Researcher: The target is a DUF4327 family protein from Aphanizomenonaceae: MTQQVIHPMVKLQRKVQSLIESNIIKPTDSIWKIALLYGDDWQHWKRELQDFGFSMQDPIGELLAVEAWDEE

The starting design is an 89-residue minibinder: SAREDAILESVVALLNRLAKKMKKKYKTLSDKDLLSIMVKTLSDIESAMARRDLSEKTLLKIARRNFMIYVGIRLREIAAERAGLPPNQ

Computed backbone of the complex, before any changes:
Amino acid sequence: MTQQVIHPMVKLQRKVQSLIESNIIKPTDSIWKIALLYGDDWQHWKRELQDFGFSMQDPIGELLAVEAWDEE
Amino acid sequence: SAREDAILESVVALLNRLAKKMKKKYKTLSDKDLLSIMVKTLSDIESAMARRDLSEKTLLKIARRNFMIYVGIRLREIAAERAGLPPNQ
Repeated sequence: MTQQVIHPMVKLQRKVQSLIESNIIKPTDSIWKIALLYGDDWQHWKRELQDFGFSMQDPIGELLAVEAWDEE
Repeated sequence: SAREDAILESVVALLNRLAKKMKKKYKTLSDKDLLSIMVKTLSDIESAMARRDLSEKTLLKIARRNFMIYVGIRLREIAAERAGLPPNQ
């Protein structure tokens, strides 16, 4: 019934995809490159990614493959 | 590894501090410019760690040096663009 706000991780995926299209990062880059997107907030995002099962050394392409972030 | 992740965390913190300083100092540097510079620098550090057994102190020194090199390159490109030169002149 109620439309949900876009999940923050979906917003992250869109930002990452945009940076790939701009050739700033590559899908083979480590998730450590994402820490650069969020500056002081990166510890929160690091925790979220690790809770989902990612290592910071995993390739960004694996992040982009996630289709569900536990939103409705 | 835990050691590599601890070093990379320190490098990310350094790059964020340097980027904030460069944004204040050089108003012509965009957020996209600084992000690109930070990504290139972090990739250099990851490559250096993969090839050599370097201390955290040495890797932070390399990161600062490489970051500033990339800043200098970008500032030169921007200056050329503002002088009215066509792209890639």

Where do they meet?

Modeller: The binder's first two helices face a site that includes the target's helical W32, K33, L36, L37 and W42, and its loop residues I24, I25, S30, G39, D40 and Q57. All structures and changes in binding here are computed, not measured. Each trial is compared with the parent sequence, the best design so far.

Researcher: Is D5S+E46K favourable for binding?

Modeller: No, it is predicted to be very unfavourable. In binder helix 1, D5 hydrogen-bonds to target W32 and Q57. In helix 2, E46 hydrogen-bonds to target S30 and forms a salt bridge with K33. The variant has no reliable pose. Serine may fall short, and lysine may repel K33.

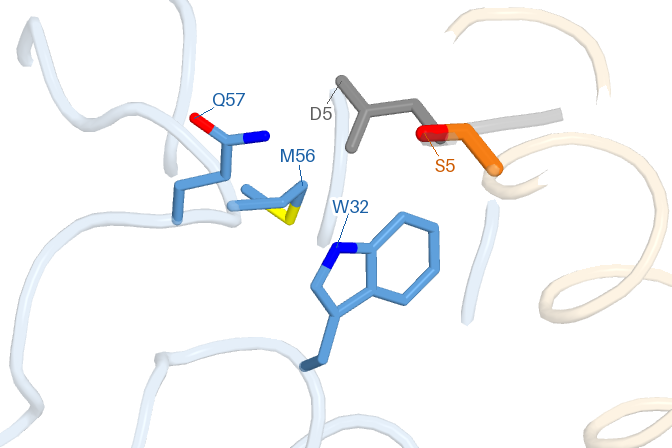
D5S beside target W32, M56 and Q57, with the old side chain gray, the new one orange and target residues blue. Only one of the repeated predictions is pictured each time, with dashes for its possible hydrogen bonds; the discussion ignores those that don't recur across predictions.

Researcher: Would the design bind better or worse after E9V+K20R+V39M?

Modeller: Much worse, by prediction. In the binder, helix 1's E9 touches target W32, W42, Q43 and K46, while K20 pairs with target D40. Helix 2's V39 nestles against target I24, I25, K33 and L36. Methionine might crowd that spot, but no dependable complex emerges to show it.

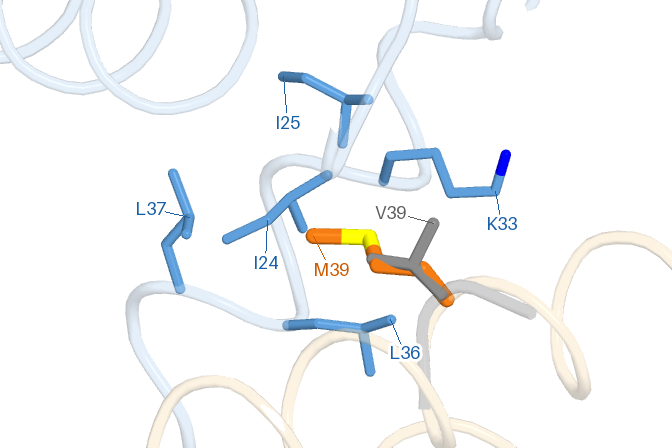
V39M with target I24, I25, K33, L36 and L37.

Researcher: Which direction does binding move with D5Q+L8I+M38V?

Modeller: Sharply downward in the model, leaving the pose uncertain. Binder D5 and L8 ordinarily meet target W32, and helix 2's M38 meets target L36. Glutamine removes a charge, while isoleucine and valine branch near the backbone, which helices tolerate less well. Any of these could matter.

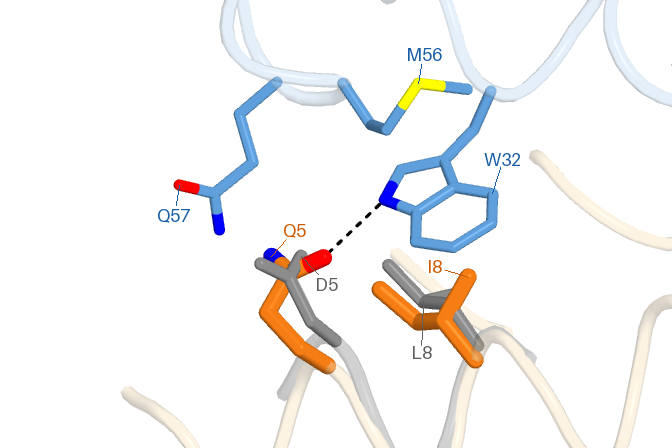
D5Q+L8I near target W32, M56 and Q57.

Researcher: How does E9D+M38T compare with the parent sequence?

Modeller: It is expected to underperform. Binder D9 keeps glutamate's partners, including the salt bridge to target K46, and T38 still touches target L36. However, binder D5 loses its hydrogen bond to target W32, so the shorter side chains may subtly shift the fit.

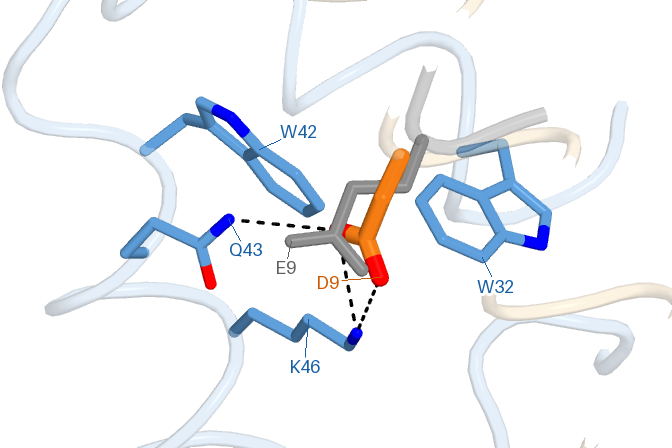
E9D with target W32, W42, Q43 and K46.

Researcher: Does E9D+L15Q help?

Modeller: No, the prediction is strongly unfavourable. Binder D9 keeps target W32 and K46 but loses W42 and Q43. Helix 1's L15 rests on target L36, which polar Q15 only grazes, perhaps leaving it poorly covered. The D5 bond to target W32 and V39's contact with target I24 also disappear.

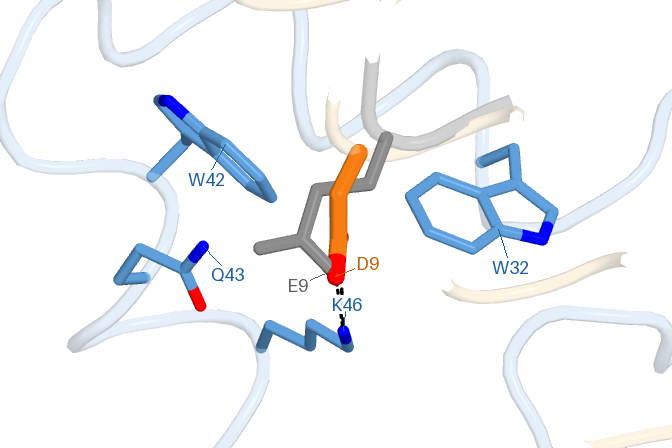
E9D among target W32, W42, Q43 and K46.

Researcher: Better or worse with N16Q+L59A?

Modeller: Better, as modelled. Binder N16, in helix 1, merely touches target G39, whereas the longer Q16 hydrogen-bonds to the backbone of target A35. That may outweigh the contacts lost between binder E9, V12 and K20 and target W42, W32 and D40, respectively. Position 59, in helix 3, has no lasting target contact either way, but could still contribute. Both mutations join the parent sequence.

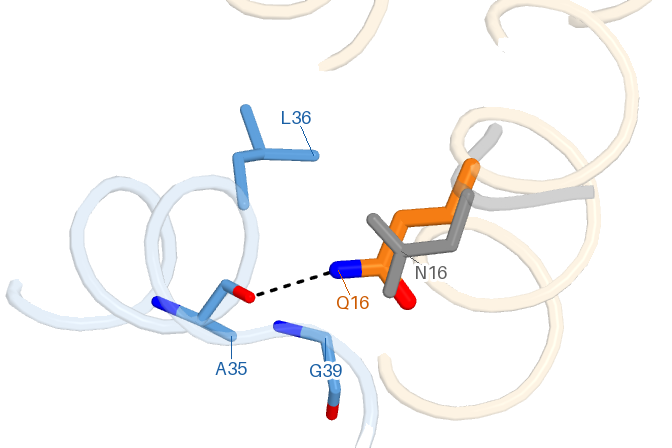
N16Q beside target A35, L36 and G39.

Researcher: Which way does binding go with E9G+K32L+M38R?

Modeller: Upward, the model predicts. Binder G9 gives up glutamate's bonds to target Q43 and K46 and only brushes W32 and W42. Helix 2's L32 meets target I24 as lysine does, but is more hydrophobic. R38 keeps methionine's contact with target L36 and adds a hydrogen bond to its backbone. Binder V12 regains target W32, and Q16 settles against target L36 and G39, suggesting a closer fit. All three mutations carry forward, with their individual shares unknown.

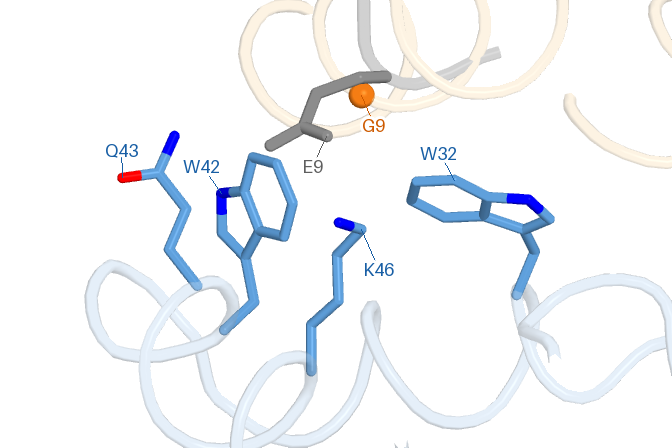
E9G with target W32, W42, Q43 and K46.

Researcher: How does D5Y+V12T measure up?

Modeller: It probably falls far below the parent sequence, with no trustworthy computed pose. Tyrosine replaces the small acid bonded to target W32 and Q57. Threonine puts a hydroxyl where helix 1's V12 lies against target W32, L36 and W42, plausibly a poor place for polarity.

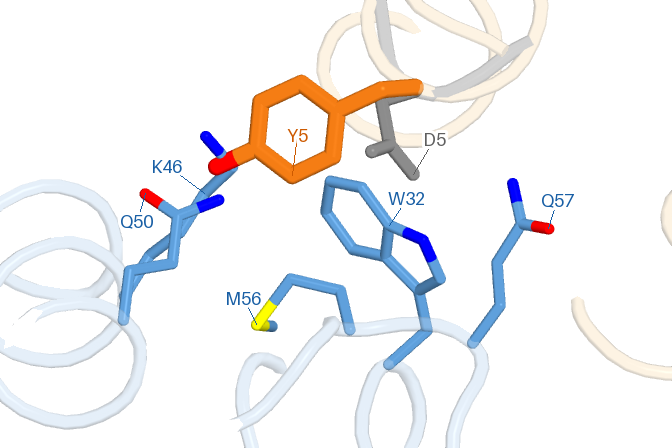
D5Y laid onto the parent sequence's pose, with target W32, K46, Q50, M56 and Q57.

Researcher: Is G9F+K20R a favourable change?

Modeller: No, it is predicted to be unfavourable. Binder F9 contacts target W32, W42 and Q43 more fully than glycine does, but R20 fails to keep lysine's salt bridge with target D40, and Q16 no longer rests against target G39. The ring may cost more in fit than it adds, or the lost bridge may matter.

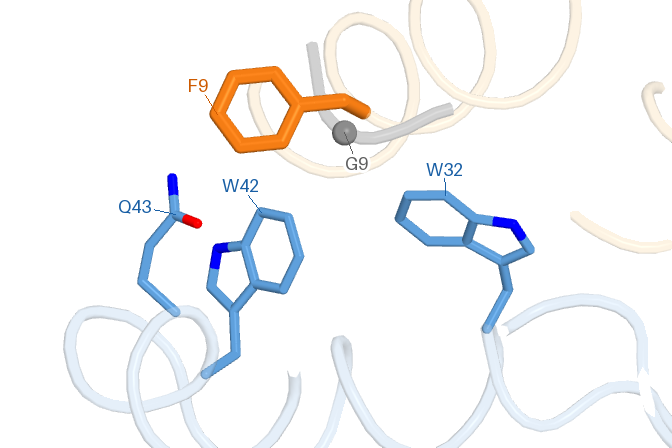
G9F against target W32, W42 and Q43.

Researcher: Would L15F+L42A bind better or worse?

Modeller: Far worse, apparently, and the model finds no convincing complex. Binder L15 covers target L36, and helix 2's L42 spans target W32, K33 and L36. Phenylalanine may crowd this patch while alanine leaves a hollow.

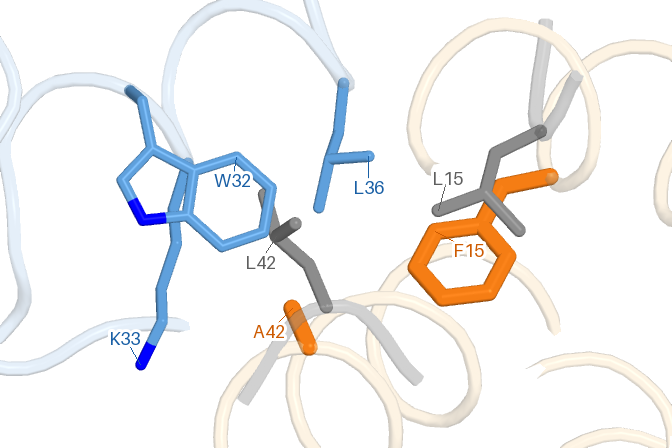
L15F+L42A with target W32, K33 and L36.

Researcher: Where does D5T+V39E take binding?

Modeller: Steeply downward in the prediction, without a settled pose. Threonine may not reproduce binder D5's bonds to target W32 and Q57. In the parent sequence, V39 lies against target I25 and K33, and although glutamate could pair with that lysine, burying charge beside isoleucine is probably costly.

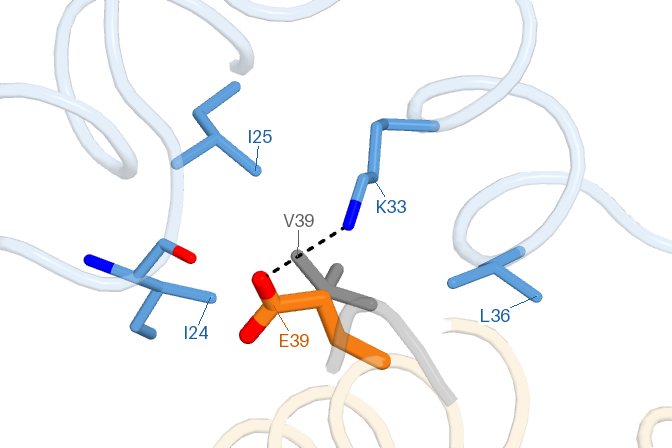
V39E near target I24, I25, K33 and L36.

Researcher: How does V12E+L32F+E46K fare against the parent sequence?

Modeller: It is expected to trail badly, and its placement is unresolved. Binder E12 brings charge to valine's hydrophobic seat on target W32, L36 and W42. F32 adds bulk where leucine meets target I24, and binder K46 reverses the charge facing target K33. Each is a possible cause.

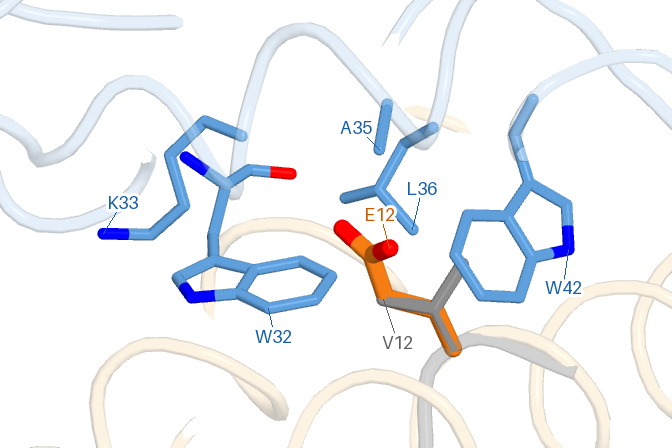
V12E laid onto the parent sequence's pose, with target W32, K33, A35, L36 and W42.

Researcher: Is A13E+E46P beneficial?

Modeller: No, it is modelled as highly unfavourable. In binder helix 1, E13 rests on target W42, which alanine hardly reaches. P46, though, loses glutamate's bonds to target S30 and K33, and proline can disrupt a helix. That seems the likelier cause.

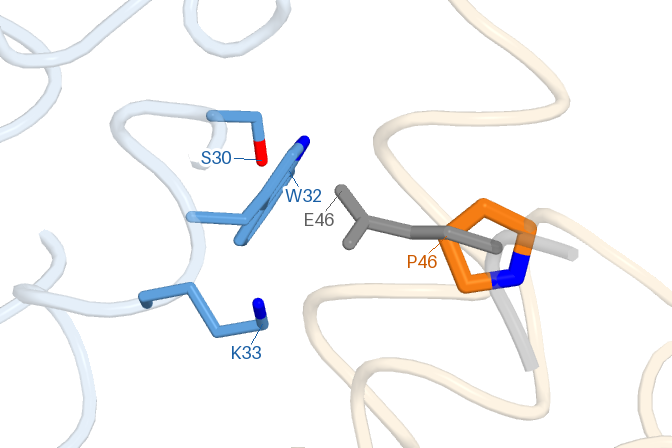
E46P with target S30, W32 and K33.

Researcher: After S1F+V39F, would the binder hold on more tightly or more weakly?

Modeller: Much more weakly, by prediction, with no credible pose. Binder S1, in the terminal loop, only skims target Q57. A ring at position 39 may be too big for valine's place against target I25 and K33, consistent with the earlier variants carrying longer side chains there.

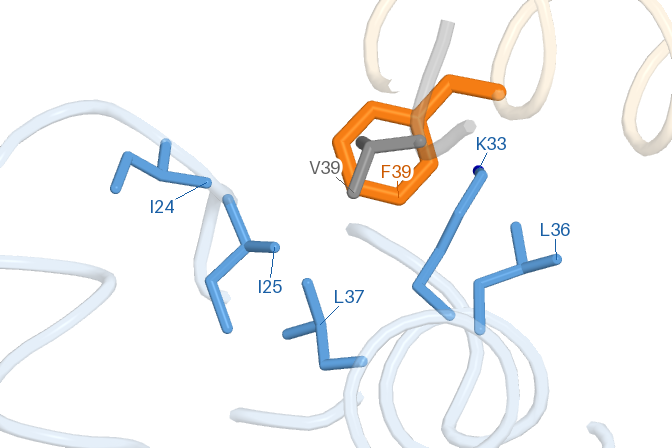
V39F among target I24, I25, K33, L36 and L37.

Researcher: Which direction for L35M+L42Y?

Modeller: Far downward in the model, and the arrangement is uncertain. In binder helix 2, L35 fits against target L19, I24 and L37, and L42 against target W32, K33 and L36. Flexible methionine and bulky tyrosine may match these surfaces less well than leucine.

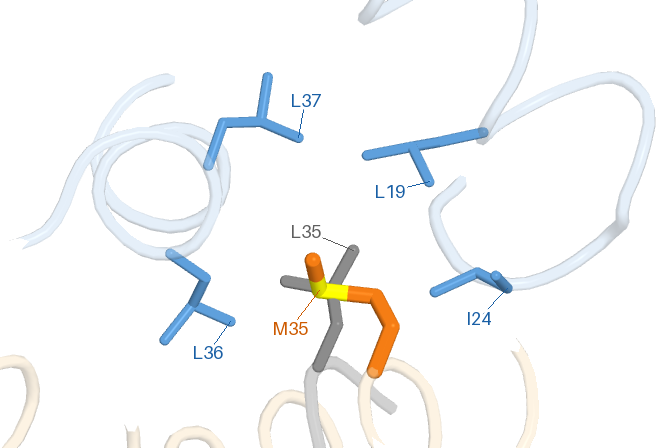
L35M with target L19, I24, L36 and L37.

Researcher: How does L32K+R38A+G72E compare?

Modeller: It is predicted to underperform. Binder K32 still meets target I24, and A38 touches target L36 but cannot make arginine's backbone bond. Position 72, in helix 3, has no persistent target contact before or after. Binder D5 also loses its bond to target W32. The missing hydrogen bonds could explain the decline.

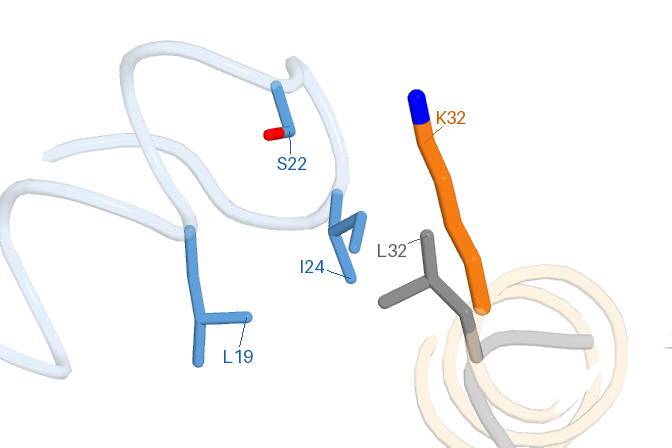
L32K beside target L19, S22 and I24.

Researcher: Is L8F+Q16M favourable?

Modeller: No, the computed outcome is very unfavourable. Binder F8 still contacts target W32, and M16 still touches target L36 and G39, but without glutamine's hydrogen bonds to their backbone. The bonds from binder D5 to target W32 and R38 to target L36 vanish too. Hydrophobic contact alone seems an inadequate substitute.

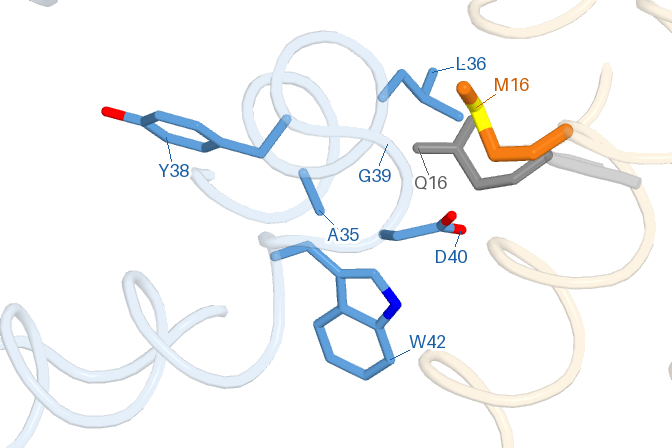
Q16M with target A35, L36, Y38, G39, D40 and W42.

Researcher: Which design is best overall?

Modeller: The one carrying E9G+N16Q+K32L+M38R+L59A, which is predicted to bind better than the start, with a confidently modelled interface: SAREDAILGSVVALLQRLAKKMKKKYKTLSDLDLLSIRVKTLSDIESAMARRDLSEKTALKIARRNFMIYVGIRLREIAAERAGLPPNQ

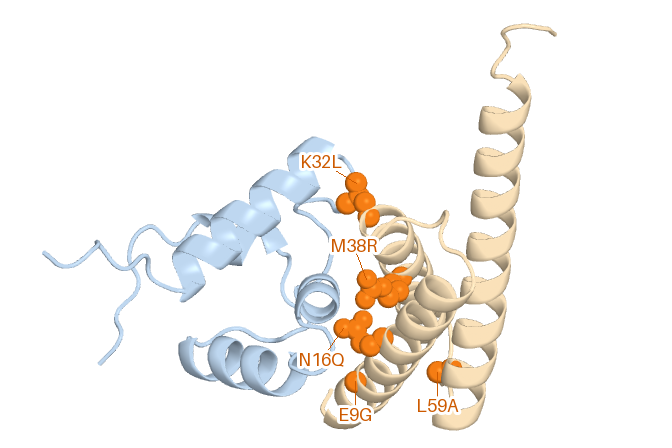
The final complex, with the target pale blue, the binder pale orange and side chains that differ from the start as orange spheres.

Researcher: What does this target want from a binder?

Modeller: The predictions favour closely fitting aliphatic side chains. Binder L8, V12, L15 and L42 cover the patch around target W32 and L36, while binder L32, L35 and V39 cover the one around target I24 and I25.

Around these, they favour polar partners: binder D5 for target W32 and Q57, K20 for D40, and S43 and E46 for K33. Long hydrogen-bond donors, Q16 and R38, reach the target backbone at L36 and G39. Glycine is acceptable at binder position 9.

They argue against rings or charges at the valines, reshaping the central leucines, replacing D5, putting lysine or proline at position 46, and giving up the backbone bonds. Every trial combines mutations, so these preferences for single positions remain inferences.